# Substitutions in a minibinder against an anti-anti-sigma factor

A lone histidine stands out among the isoleucines, serines and arginines of a mostly helical site on the target, an anti-anti-sigma factor from Bacillales. The binder is a helical protein of 72 residues. All structures and outcomes here are a model's predictions, unverified by experiment.

Target: MSTEHKGDIWVIRIQGELTRNEEQPFFQVYPWLNQTEDTKYILFDMTGLQYINSAGISLLIRFVREAQQRQHSSFAFGVSPHYQKIFRIVGLTAYMELFPDEYSAMETLNARSSFEQ

Starting binder: NKKEEVKEIAKIFLELQKDLEGDDPEVDELRKIAKKALEGGDLREAVIDMYKYAKNNGDFFKDFIKYLEEFL

Backbone model:
Amino acid sequence: MSTEHKGDIWVIRIQGELTRNEEQPFFQVYPWLNQTEDTKYILFDMTGLQYINSAGISLLIRFVREAQQRQHSSFAFGVSPHYQKIFRIVGLTAYMELFPDEYSAMETLNARSSFEQ
Amino acid sequence: NKKEEVKEIAKIFLELQKDLEGDDPEVDELRKIAKKALEGGDLREAVIDMYKYAKNNGDFFKDFIKYLEEFL
Repeated sequence: MSTEHKGDIWVIRIQGELTRNEEQPFFQVYPWLNQTEDTKYILFDMTGLQYINSAGISLLIRFVREAQQRQHSSFAFGVSPHYQKIFRIVGLTAYMELFPDEYSAMETLNARSSFEQ
Repeated sequence: NKKEEVKEIAKIFLELQKDLEGDDPEVDELRKIAKKALEGGDLREAVIDMYKYAKNNGDFFKDFIKYLEEFL
């Protein structure tokens, strides 16, 4: 898992697995976000995600709900069609908007950021 | 396969309940239904029970209700 700051967008790139074992590293990223004044958007890159289970999806739900409480809007791209359906059914997409790819996500979020300035 | 998809969703709700603090009767009821489905109970009966519970408990489960209607 790697992180990258692009203006007011915090990009979190997920590689490999997202399971119960990733809980501590995953939530350690969020305290860092609170130290960045310009961050408005959290964007998950899931193109490198090779395995996710029920615990990993629960982790995502908890993360994006906490981010919303702190006024950080969450987004994702690179989610498989199977998991796009599951994310919708369990209510995750109410807290995390899905984009088809990185280009469309960045174009949209940069436009929203410019408008709000 | 719808059966496997329902089992996957039930596991997600069980994990979410495990991570939540305090009592939540809506989640407790879904946990009972999911446990029954995962322990090899009648899957069709479990889906019907989840549908009845979700329909009676408002907007929290609106997308889940839509999904179950397609399965039933």

Each round changes the binder and compares the result with the current lead, initially the starting design.

## Glu5Leu/Ile9Thr/Ile12Tyr

Problem: What do these substitutions in the first helix do?

Solution: They are predicted to be severely damaging, leaving no reliable binding pose. Glu5 originally forms a salt bridge with target Lys85, while Ile9 and Ile12 cover a hydrophobic patch of target Ile57, Ile86, Ile89 and Val90. Lost charge, added polarity or added bulk could each contribute.

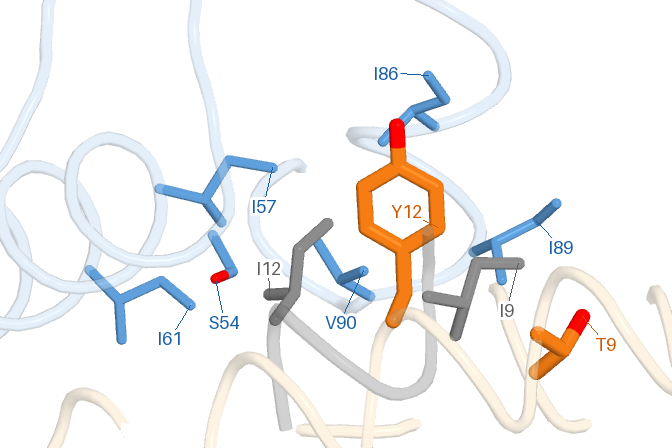
Ile12Tyr and Ile9Thr near Ile57, Ile86 and Ile89, with old side chains gray, new ones orange and target residues blue. Dashes in these pictures mark polar contacts in a single prediction; the text follows the consensus of the predictions, so the two can differ.

## Ile12Met

Problem: How does methionine fare at position 12?

Solution: Ile12Met is computed to be strongly unfavorable. Isoleucine rests against target Ser54, Ile57 and Val90, whereas the variant cannot be placed confidently. A flexible, unbranched chain may fit these particular surroundings poorly.

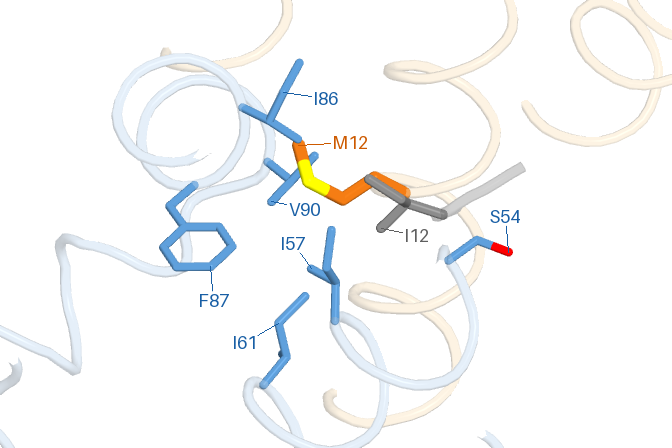
Ile12Met, overlaid on the earlier pose, near target Ser54, Ile57 and Val90.

## Glu15Ala/Tyr67Gln

Problem: What follows from changing the first and fourth helices together?

Solution: The variant is predicted to bind far more weakly, and its placement is uncertain. Alanine cannot make Glu15's salt bridge to target Arg20, and glutamine lacks the ring that Tyr67 lays against target Lys85 and Ile89. Neither loss is tested separately.

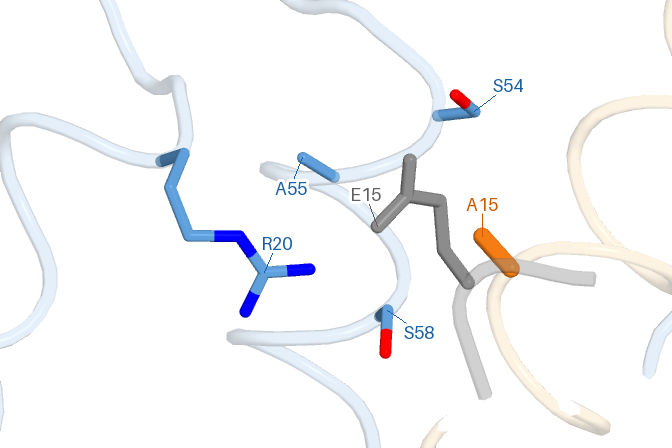
Glu15Ala, overlaid on the earlier pose, near target Arg20, Ser54 and Ala55.

## Glu15Asp/Leu16Val

Problem: What happens when these neighbors are shortened?

Solution: The pair is computed to be favorable and becomes the current lead. Asp15 gives up the salt bridge to target Arg20 and only grazes Ser54. Val16 meets target Ser54 and Ile57 in place of Ile61, which binder Leu20 now covers. The helix seems to settle differently, offsetting the lost salt bridge and a lost hydrogen bond from binder Glu8 to target His82.

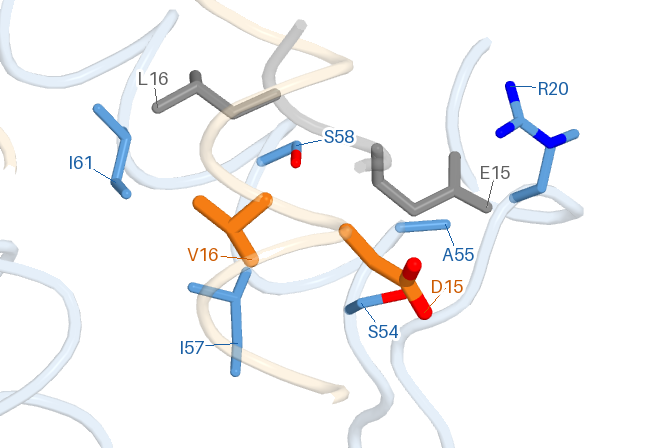
Leu16Val and Glu15Asp near target Arg20, Ser54, Ile57 and Ile61.

## Ile12Arg/Asp19Asn/Leu20Phe

Problem: How does the first helix take this trio?

Solution: A strongly unfavorable result is computed, with no dependable pose. Arginine brings charge where Ile12 touches target Ile86, and asparagine neutralizes Asp19, which hydrogen-bonds to target Ser58. Phenylalanine may crowd Leu20's place against target Ser58, Ile61 and Arg62.

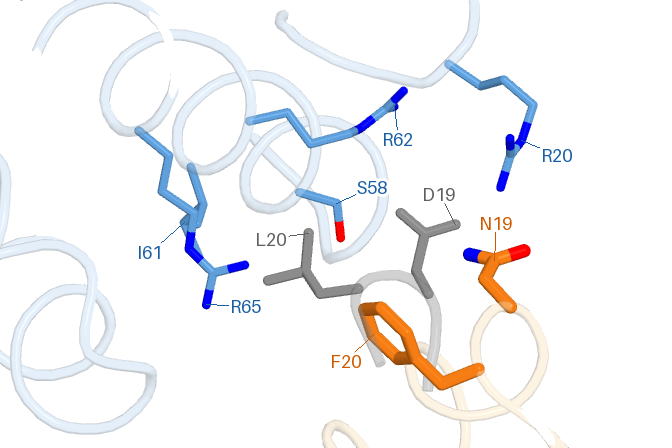
Leu20Phe and Asp19Asn, overlaid on the earlier pose, near target Ser58, Ile61 and Arg62.

## Ile9Thr/Leu20Val

Problem: What is the effect of smaller branched side chains here?

Solution: This design is predicted to bind more weakly. Thr9 still touches target Ile89, but brings a hydroxyl to a nonpolar surface. Val20 keeps target Ser58 and Ile61 while losing Arg62. Reduced hydrophobic burial is a plausible cause.

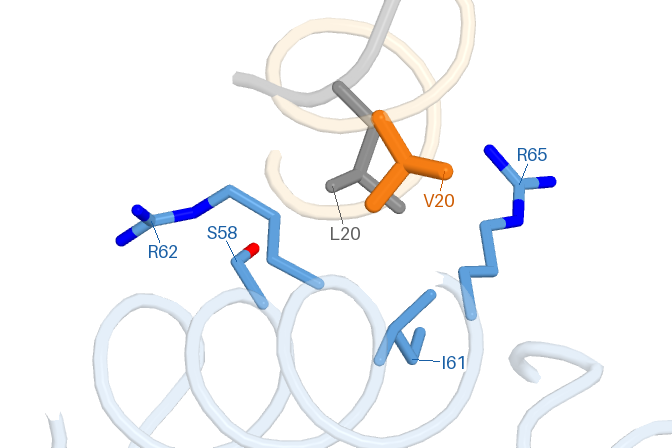
Leu20Val near target Ser58, Ile61 and Arg62.

## Glu21Lys/Phe60Met/Glu70Leu

Problem: What comes of these scattered substitutions?

Solution: Together they are predicted to be highly damaging, and no convincing pose remains. Lysine puts a like charge where Glu21 pairs with target Arg65, which may cause repulsion. Phe60 only brushes target Arg65 and Val90, and Glu70 has no stable contact.

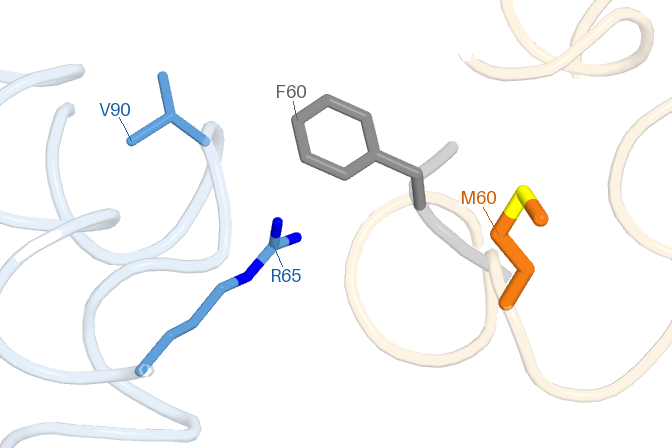
Phe60Met, overlaid on the earlier pose, near target Arg65 and Val90.

## Ala34Gly

Problem: Does a methyl group in the second helix matter?

Solution: Ala34Gly is predicted to be advantageous and is carried forward. Neither residue steadily touches the target, yet binder Glu8 regains its hydrogen bond to target His82, and Ile12 meets target Ser54 again. The helices may shift subtly, but no direct contact explains the gain.

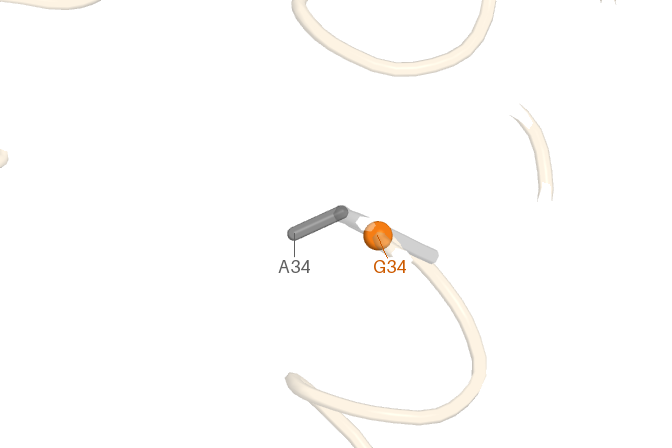
Ala34Gly, with the old binder overlaid on the new pose and no target residue close enough to draw.

## Ile12Met/Phe61His/Asp63Glu

Problem: How does methionine at 12 behave alongside substitutions in a loop and the fourth helix?

Solution: The combination is predicted to bind more tightly and becomes the current lead. Met12 lies against target Asn53, Ser54 and Ile57, where isoleucine touched Ser54 and Ile86. His61 gives up phenylalanine's contact with target Val90, keeps Gly91 and hydrogen-bonds to the backbone of Arg88. The longer Glu63 adds a salt bridge to that same arginine.

No single substitution can take the credit. Since Ile12Met alone is strongly unfavorable in the starting design, its effect probably depends on its neighbors, perhaps the shorter Val16.

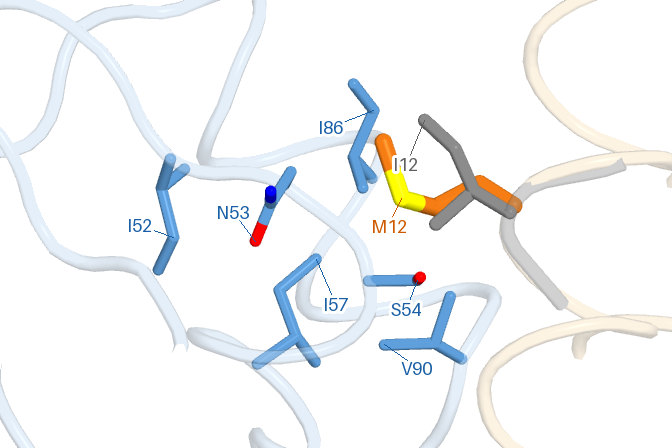
Ile12Met near target Asn53, Ser54 and Ile57.

## Glu8Tyr/Asp19Gln/Ile65Lys

Problem: What results from exchanging these three side chains?

Solution: The set is computed to be unfavorable. Tyr8 trades the hydrogen bond to target His82 for packing on Ile86. Gln19 hydrogen-bonds to target Arg20 and Ser54 instead of Ser58, and binder position 65 still makes no steady contact. Binder His61 loses its hold on target Arg88 and Gly91, which may outweigh the new bonds.

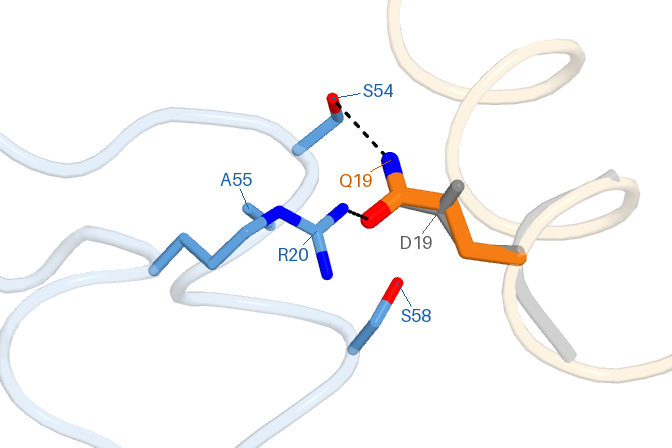
Asp19Gln near target Arg20, Ser54 and Ser58.

## Gly22Pro

Problem: What does proline do in the loop after the first helix?

Solution: It is predicted to be damaging. Neither residue has a lasting target contact, but proline restricts the backbone and may displace the helix. Consistent with that, binder Glu8, Ile9 and Met12 lose target His82, Lys85 and Ile57, respectively.

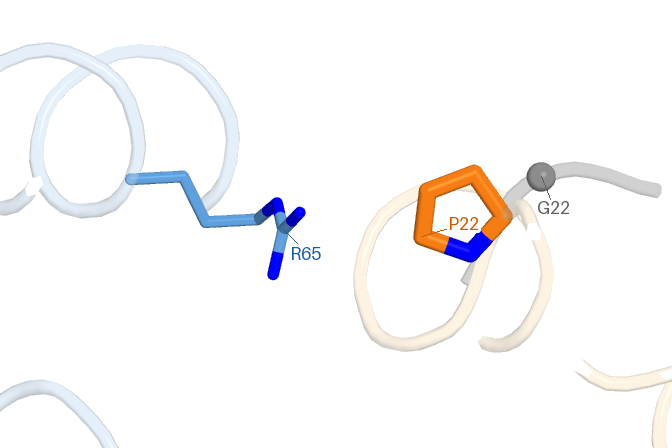
Gly22Pro near target Arg65, with the old binder overlaid on the new pose.

## Asp19Gln/Glu63Asp

Problem: What if position 19 grows while position 63 shrinks?

Solution: Much weaker binding is predicted. Gln19 touches target Ser58 and Arg62 but lacks aspartate's hydrogen bond to Ser58. Asp63 still touches target Arg88, though it seems too short for the salt bridge. Binder His61 also loses its bond to that residue's backbone.

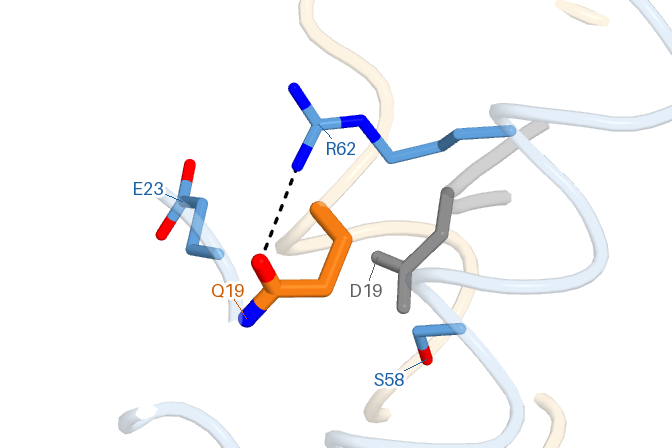
Asp19Gln near target Ser58 and Arg62, with the old binder overlaid on the new pose.

## Leu43Ile

Problem: How does moving a side-chain branch affect the third helix?

Solution: Leu43Ile is predicted to be tolerated, with essentially no change, and is not kept. Both residues are hydrophobic and lie away from the target. Binder Leu20 picks up target Arg62, to no evident benefit.

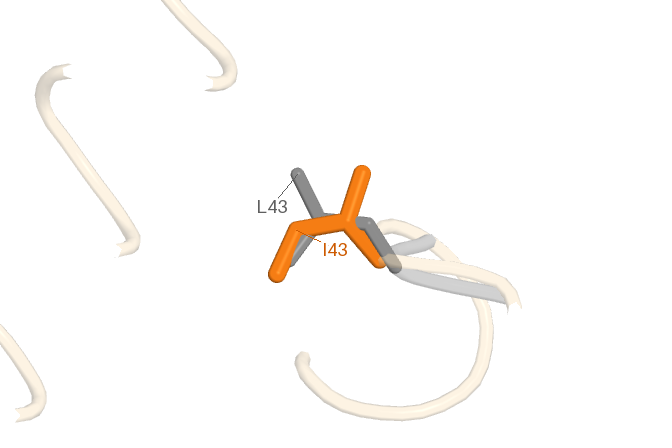
Leu43Ile, with no target residue close enough to draw.

## Leu20Ile/Phe64Trp/His61Tyr

Problem: What do a leucine isomer and two larger rings do?

Solution: They are computed to be markedly unfavorable. Ile20 preserves contact with target Ser58 and Ile61, as Trp64 does with Ile89. Tyr61, however, loses histidine's contacts with target Arg88 and Gly91, and binder Ile9 leaves target Lys85 and Ile86. The added bulk may unseat the binder.

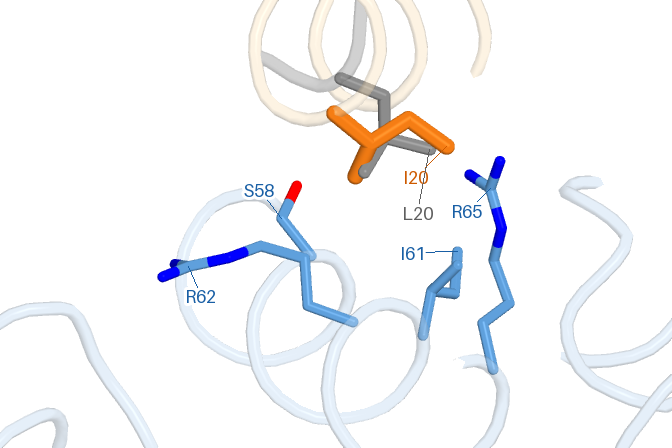
Leu20Ile near target Ser58, Ile61 and Arg62.

## Phe60Gly

Problem: What follows from removing this loop side chain?

Solution: The variant is predicted to bind more weakly. Position 60 has no steady target contact before or after, but neighboring His61 loses target Arg88 and Gly91. Phenylalanine probably helps hold the loop in shape, whereas glycine loosens it.

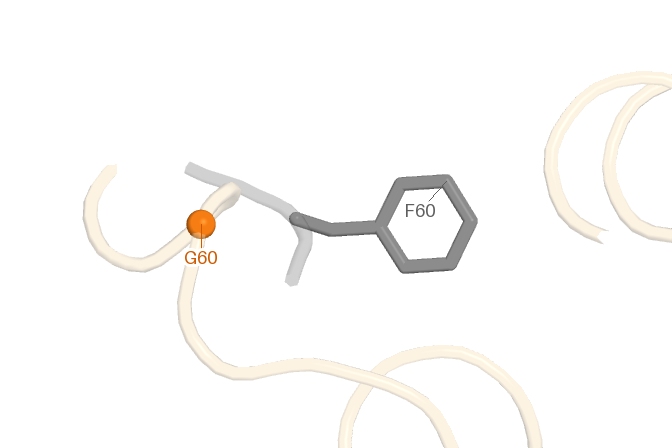
Phe60Gly, with no target residue close enough to draw.

## Glu8Tyr/Glu63Asp

Problem: How do these substitutions fare as a pair?

Solution: They are predicted to be severely damaging, with no trustworthy pose. They replace the glutamates that bond to target His82 and Arg88. Disturbing both polar links may be the cause, though neither substitution is tested alone.

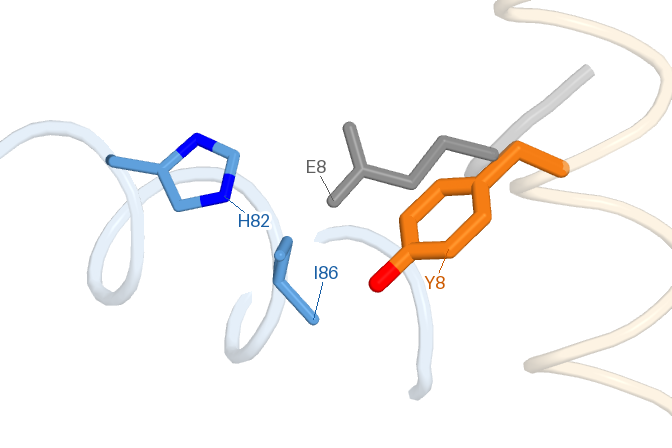
Glu8Tyr near target His82 and Ile86.

## What this target wants from a binder

The best design carries Ile12Met/Glu15Asp/Leu16Val/Ala34Gly/Phe61His/Asp63Glu. It has a confidently modelled interface and is predicted to bind far more tightly than the starting design.

Final binder: NKKEEVKEIAKMFLDVQKDLEGDDPEVDELRKIGKKALEGGDLREAVIDMYKYAKNNGDFHKEFIKYLEEFL

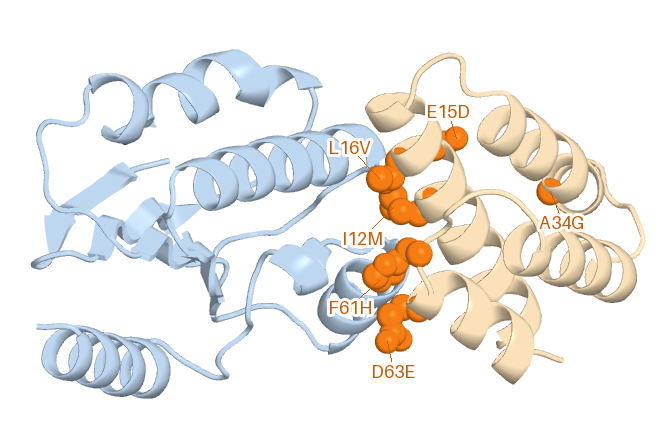
The final complex, with the target pale blue, the binder pale orange and side chains that differ from the start as orange spheres.

The predictions favor a nonpolar face of binder Ile9, Met12, Phe13, Val16 and Leu20 over target Ile57, Ile61, Ile86, Ile89 and Val90. Binder Phe64 and Tyr67 add aromatic cover for target Ile89. Methionine at 12 is favored only alongside the other retained substitutions.

Around that face, they favor acidic binder side chains: Glu5 for target Lys85, Glu8 for His82, Asp19 for Ser58 and the long Glu63 for Arg88. Binder His61 supplies a hydrogen bond to the backbone of target Arg88, apparently supported by binder Phe60.

They disfavor proline at binder position 22 and glycine at 60. With less certainty, because these changes come in groups, they also argue against polar or charged side chains at 9 and 12, larger rings at 61 and 64, and a return to aspartate at 63.